The starting design was a 76-residue minibinder that laid its first helix across its target, a PD-(D/E)XK nuclease-like domain-containing protein from Candidatus Arsenophonus triatominarum. All structures and binding effects here were inferred by computation, not observed.

Target sequence: MLKKDDFEQIELMRDSALVSELLENGEPELSIFYHTEKGTLLKIRPDWLGLYSGASFILDVKTTDDFHDFGKSVDKFGYHLQAAFYQIIAQKVFNLDIDFLFCAIGKRPECGRYPVQLGMLDEEDSEEGVIQVNHVIDALENGRETQAFATLSRPFWAKQADRKRREALVLT

Starting binder: MSRLDDYNKEVVKVLLELLARKFRRMRKNGKKIPPEQFKEVEEILKAFYEFFKEEGDDDGVDEVKFLLKILKEIAQ

Structure prediction before any mutation:
Amino acid sequence: MLKKDDFEQIELMRDSALVSELLENGEPELSIFYHTEKGTLLKIRPDWLGLYSGASFILDVKTTDDFHDFGKSVDKFGYHLQAAFYQIIAQKVFNLDIDFLFCAIGKRPECGRYPVQLGMLDEEDSEEGVIQVNHVIDALENGRETQAFATLSRPFWAKQADRKRREALVLT
Amino acid sequence: MSRLDDYNKEVVKVLLELLARKFRRMRKNGKKIPPEQFKEVEEILKAFYEFFKEEGDDDGVDEVKFLLKILKEIAQ
Repeated sequence: MLKKDDFEQIELMRDSALVSELLENGEPELSIFYHTEKGTLLKIRPDWLGLYSGASFILDVKTTDDFHDFGKSVDKFGYHLQAAFYQIIAQKVFNLDIDFLFCAIGKRPECGRYPVQLGMLDEEDSEEGVIQVNHVIDALENGRETQAFATLSRPFWAKQADRKRREALVLT
Repeated sequence: MSRLDDYNKEVVKVLLELLARKFRRMRKNGKKIPPEQFKEVEEILKAFYEFFKEEGDDDGVDEVKFLLKILKEIAQ
């Protein structure tokens, strides 16, 4: 099971004193709810919501076919938009700046074990993600006030990531 | 330590970036770190300094020195 293998890789990382401190203070799988000003209910459930020496962060575990080029997985699946959505909701609920960490786990063993790495989006990509997610939320609420569908879904975010990728390729 | 064992170095770099973003935000917003937390963070940064020094990572050493300077600027 992917969750079991992911947990075993994270447990190997916990043997490091530095990683154990990262997981020392926090809550797993905490449901966080936010009512927007227009009354839409939004929900996140981070894998880990933690505190490291006063720095608030979310840790999210991702398995990937693109371990050595994780940026491909970010673009393909819209992880920067997911990160931004979580950061926006957490900021609104806690009034805190929260950073988003990916724990990427490769799907194929290398040298007898699954590779694991931690990473963060750079601040520019994080800020762009926040702008896009706020725009999407605003458009959803303004364009759908007569329809009772208030759930943001992953297919919508995946479609936006694909459009953004195509636009970037054209501009570069 | 093999290339696959660089995970500890990458973890330390991520932790350092977390603190760096926190400190830059505090300085930008004029916020100050309380004395109890200052001591705790200073000890962590000193441990990162020794880690990068032992690894021979001069860029890491320089980054820690820079963050210690910012930490003094946001001290209460």

Along that helix, binder V11, V14, L15, L18 and L19 covered a largely hydrophobic surface that included target L18, L22, Y52, F57, L118 and M120. Farther on, binder R21 and R25 formed salt bridges with target D99, and binder K22 hydrogen-bonded to the backbone of target G54.

Round 1 predicted that if E became Q at position 10, the binder would bind better. The glutamate had no steady contact, whereas the neutral amide rested against target Q117. This apparently outweighed losing the salt bridge between binder R21 and target D99, and Q10 entered the parent sequence, the best design so far.

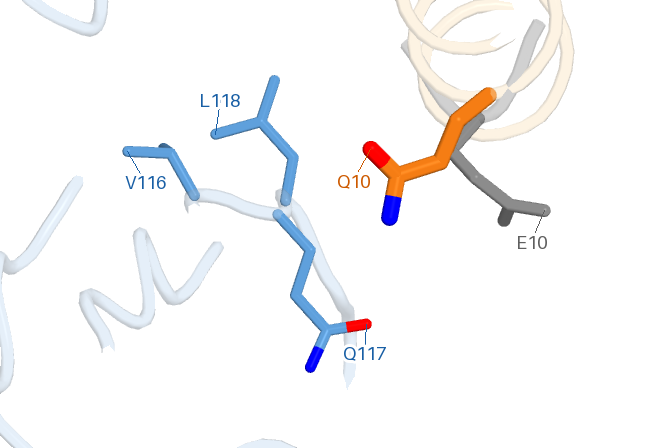
E to Q at position 10 beside target V116, Q117 and L118, with the old side chain gray, the new one orange and target residues blue. In every panel, a dashed line is a polar contact in that particular model; some don't hold up in repeat predictions, and the text doesn't count them.

Introduced in round 2, I to L at position 44 was a predicted setback. Isoleucine in the second helix had only grazed target Y52 and S53, and leucine packed against Y52. However, binder Y7 lost target S16 and binder V11 lost target L118, suggesting that the local gain disturbed the fit elsewhere.

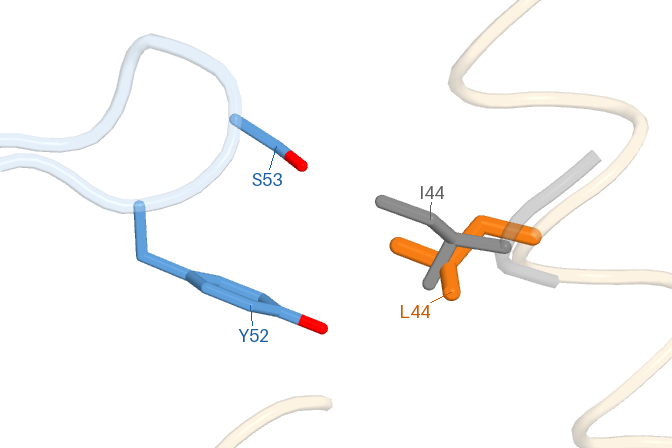
I to L at position 44, with target Y52 and S53.

In round 3, modelled binding after V to T at position 11, K to R at 13, Q to I at 37 and V to S at 41 was stronger. Where valine had brushed target S53, binder S41 hydrogen-bonded to it through both backbone and hydroxyl. Binder T11 kept target L18 but lost V19 and L118, while contacts at positions 13 and 37 were unchanged. Serine plausibly suited the polar loop, though its effect was not isolated. All four replacements were carried forward.

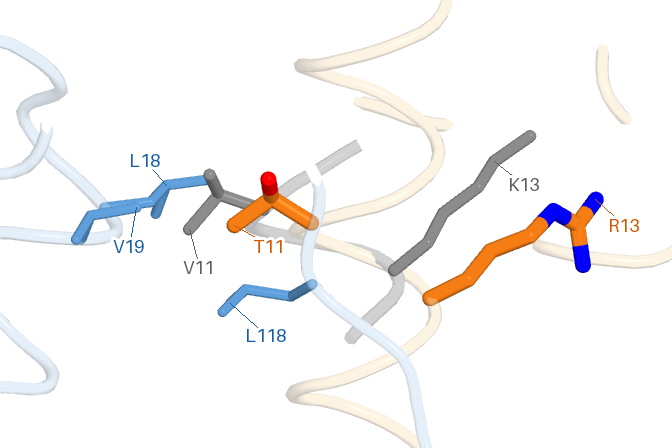
V to T at position 11 and K to R at 13, with target L18, V19 and L118.

The round 4 variant, with V to M at position 12, R to Y at 25, E to K at 40 and S to N at 41, lost much predicted strength against the parent sequence. Uncharged tyrosine gave up the arginine's salt bridges to target D97 and D99, and binder K40 and N41 held target S53 less closely. Binder M12 gained packing on target L18, evidently too little to compensate.

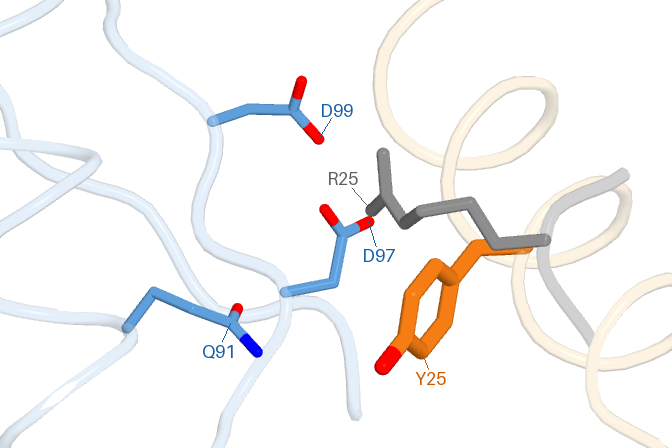
R to Y at position 25, with target Q91, D97 and D99.

Round 5 predicted that if N became L at position 8, E became D at 17, K became R at 22 and F became Y at 48, binding would be far worse. The shorter D17 nearly lost target M120, and binder S41 lost its backbone bond to target S53. Yet the other replacements added contacts with target L18, S53 and Y52, so the size of the drop was not readily explained.

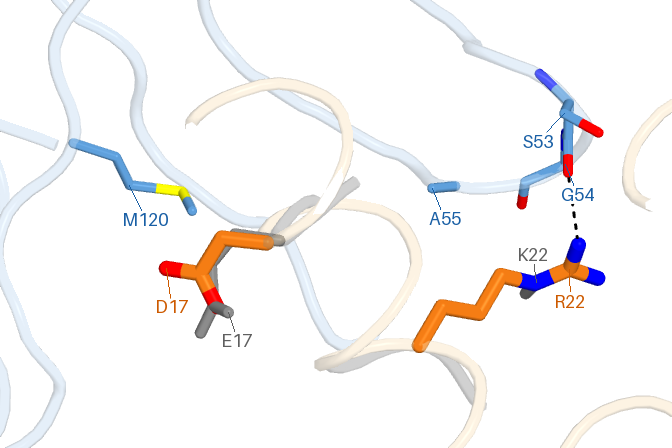
K to R at position 22 and E to D at 17, with target S53, G54, A55 and M120.

Introduced together in round 6, V to Y at position 14, E to Y at 17, R to N at 21 and S to H at 41 were a large predicted setback. Binder Y14 touched more of the target than valine had, and Y17 stayed on target M120. But the short N21, though bonded to target D99, no longer reached target M120, L121 or E123. That lost reach may have mattered, as may the reduced bonding of binder H41 to target S53.

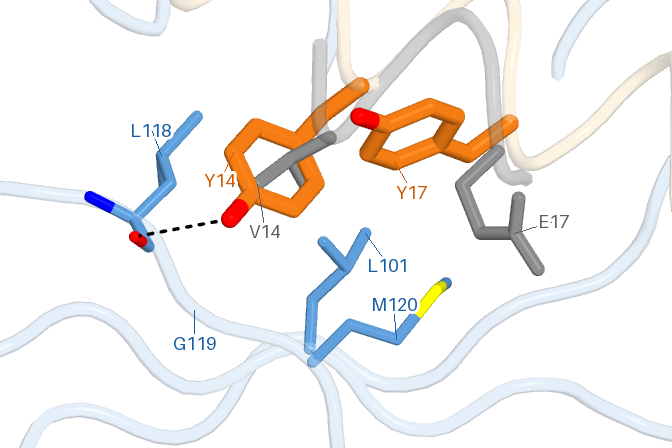
V to Y at position 14 and E to Y at 17, with target L101, L118, G119 and M120.

In round 7, computed binding after Y to L at position 7, V to M at 12, R to E at 21 and S to T at 41 was far weaker. The binder sat differently, with E21 against target E29 and T41 bonded to target T63. Putting a negative charge where arginine had faced the acidic target D99 and E123 may have disfavored the original placement.

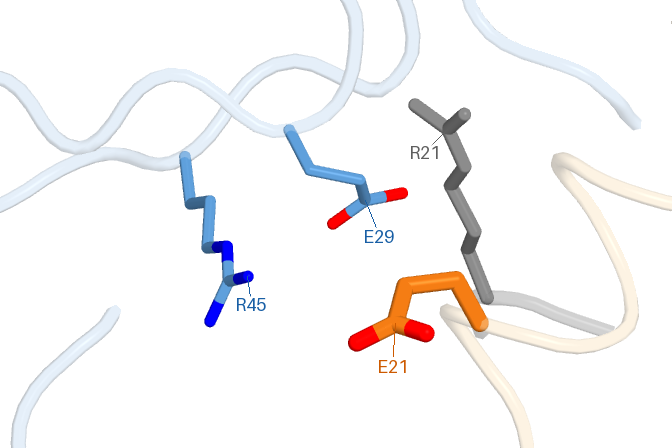
R to E at position 21, with target E29 and R45 and the parent overlaid on the variant's pose.

The interaction made by the round 8 variant, with L to H at position 15, E to T at 17, S to M at 41 and I to P at 44, lost much of its predicted strength. No reliable placement emerged, so its contacts were unknown. Polar histidine may have poorly replaced a leucine lying on target L22 and Y52, and proline may have disrupted the second helix.

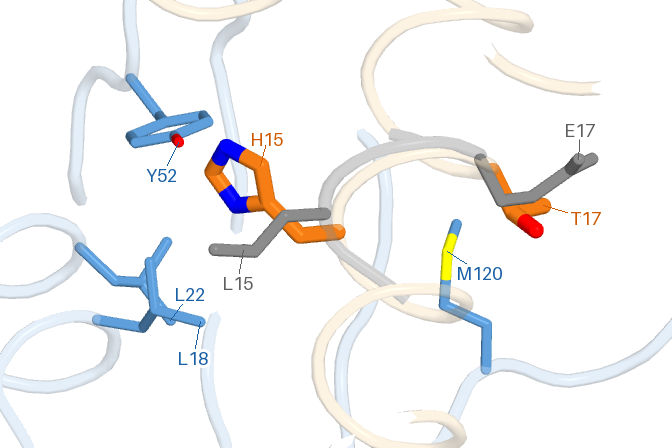
L to H at position 15 and E to T at 17, overlaid on the parent's pose, with target L18, L22, Y52 and M120.

Round 9 predicted that if R became L at position 3, L became V at 18, L became I at 19 and F became H at 48, the binder would bind far worse. Binder L18 had spanned target Y52, A55, F57 and D99, whereas valine met only target L101. Binder I19 kept target Y52, but position 3 lost its salt bridge to target E110. An underfilled hydrophobic patch was one plausible cause.

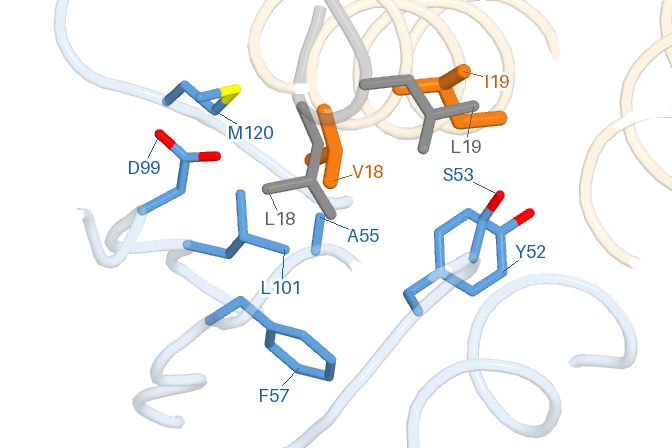
L to V at position 18 and L to I at 19, with target Y52, S53, A55, F57, D99, L101 and M120.

Introduced alone in round 10, L to S at position 15 was a large setback for predicted binding. Serine still touched target Y52 but not L22, and nearby binder L18 lost target A55. A small hydroxyl side chain probably could not supply the nonpolar bulk this spot needed.

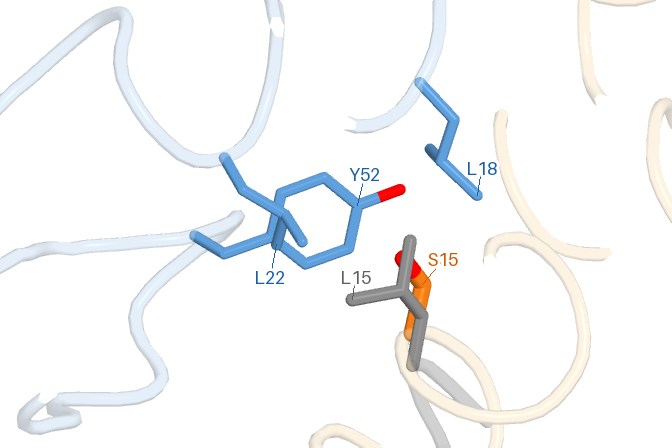
L to S at position 15, with target L18, L22 and Y52.

In round 11, expected binding after Y to P at position 7 was about the same. Tyrosine had leaned on target F67 and P115, while proline made no lasting contact, suggesting that this loop packing contributed little. The parent sequence stayed as it was.

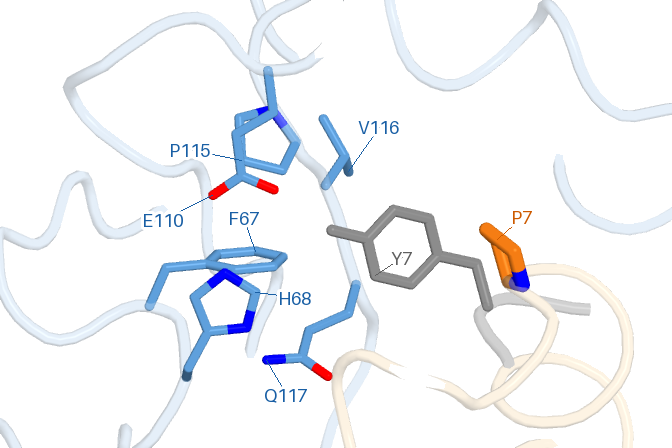
Y to P at position 7, with target F67, H68, E110, P115, V116 and Q117.

The round 12 variant, with L to Y at position 15, E to R at 40, I to L at 44 and F to V at 48, fell far below the parent sequence in predicted strength. It could not be placed with confidence. The original residues had all lain near target Y52 or S53, where a bulky tyrosine may have fitted poorly, and leucine at 44 had already been unfavorable alone.

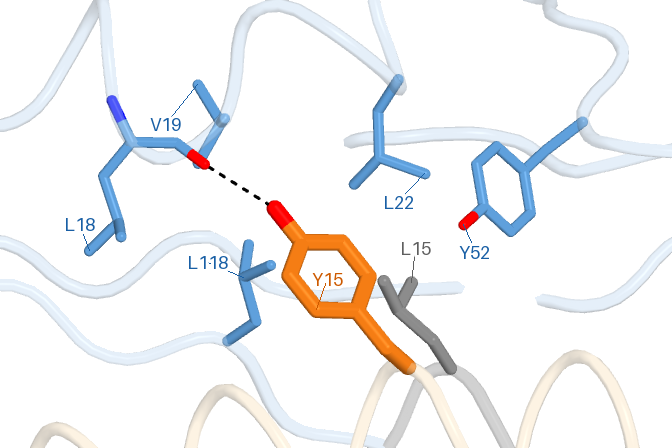
L to Y at position 15, with target L18, V19, L22, Y52 and L118.

Round 13 predicted that if Y became P at position 7, K became N at 22, F became K at 23 and G became E at 60, binding would be better. Binder K23 hydrogen-bonded to the backbone of target S53, where phenylalanine had made no steady contact, and N22 preserved the bond to target G54. Binder P7 and E60 had no stable partners. Elsewhere, binder T11 and L15 gained packing on target L118, with T11 also bonding to its backbone. These gains may have helped, but no single replacement could be credited. All four joined the parent sequence.

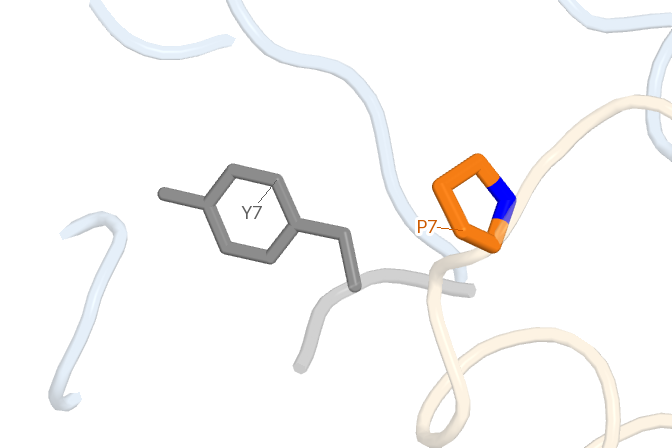
Y to P at position 7, with the parent overlaid on the variant's pose and no target residue near enough to draw.

Introduced in round 14, S to T at position 2, V to I at 12, R to S at 21 and I to Y at 37 were a large predicted setback, leaving the binding geometry uncertain. Arginine had stretched along target D99 and M120 to the L121 backbone, a span serine was unlikely to cover. Tyrosine may also have crowded target S53, where isoleucine had rested.

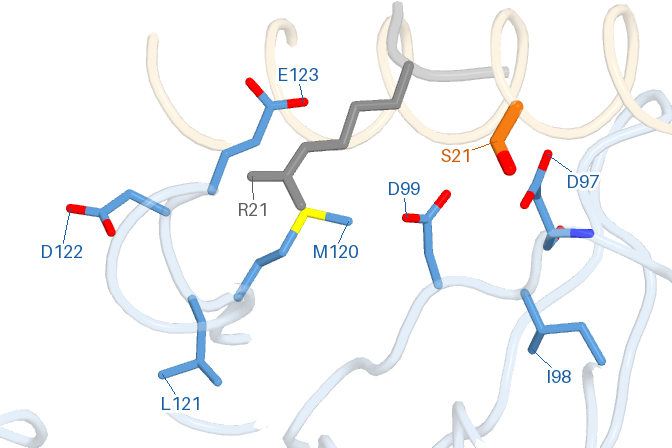
R to S at position 21, overlaid on the parent's pose, with target D97 to D99 and M120 to E123.

In round 15, modelled binding after N to E at position 8, N to R at 22, R to K at 27 and I to T at 44 was far weaker. Binder N22 had bonded to target G54, and I44 had packed against target Y52. Threonine offered that ring less nonpolar surface, but without a dependable pose the cause remained open.

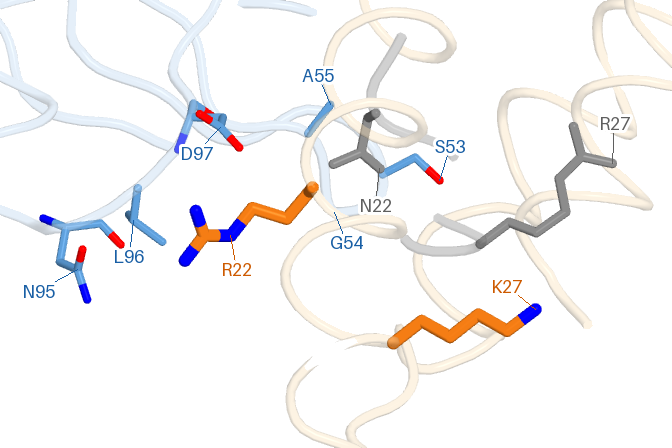
N to R at position 22 and R to K at 27, overlaid on the parent's pose, with target S53 to A55 and N95 to D97.

The interaction made by the round 16 variant, with R to H at position 3, L to W at 19, R to V at 21 and I to E at 44, lost much predicted strength and had no trustworthy geometry. Binder L19 and I44 had both lain against target Y52, so a large ring and a charge may have spoiled that packing. Valine also lacked the side-chain donor that arginine had offered target L121.

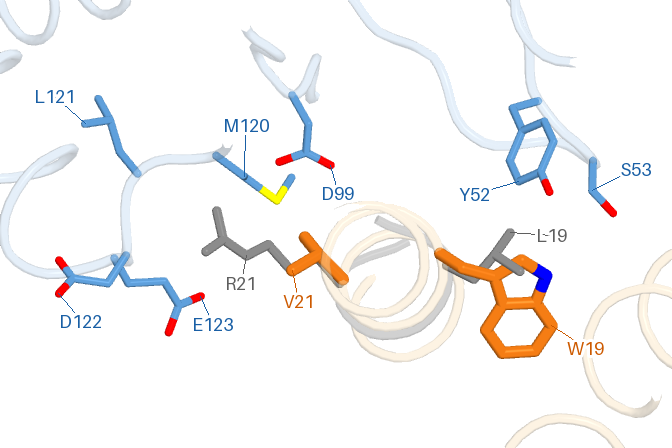
R to V at position 21 and L to W at 19, overlaid on the parent's pose, with target Y52, S53, D99 and M120 to E123.

The best design came from round 13 and also carried the replacements of rounds 1 and 3. It was predicted to bind far better than the start, with a confidently modelled interface.

Final binder: MSRLDDPNKQTVRVLLELLARNKRRMRKNGKKIPPEIFKESEEILKAFYEFFKEEGDDDEVDEVKFLLKILKEIAQ

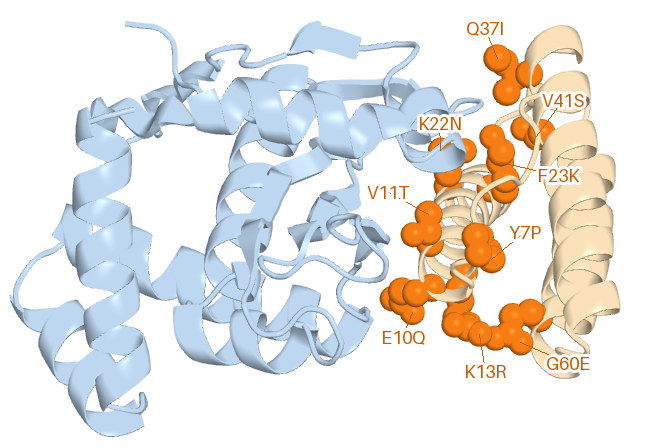
The whole final complex, with the target pale blue, the binder pale orange and side chains that differ from the start as orange spheres.

The predictions favored an aliphatic core of binder V14, L15, L18, L19 and I44 over target L22, Y52, F57, L118 and M120, with the most direct evidence for leucine at 15 and isoleucine at 44. Beside target Q117 and L118, they favored neutral glutamine at 10 and accommodated threonine at 11. Long, positive arginines at 21 and 25 suited the acidic edge around target D99, while hydrogen-bonding N22, K23 and S41 suited the target's S53 and G54 loop, although these preferences rested on grouped replacements. Aromatic packing at binder position 7 appeared dispensable. The predictions argued against a small polar residue at 15 and, more tentatively, against shrinking 18, shortening or reversing the charge of 21, or placing bulky rings, charge or proline in the core around target Y52.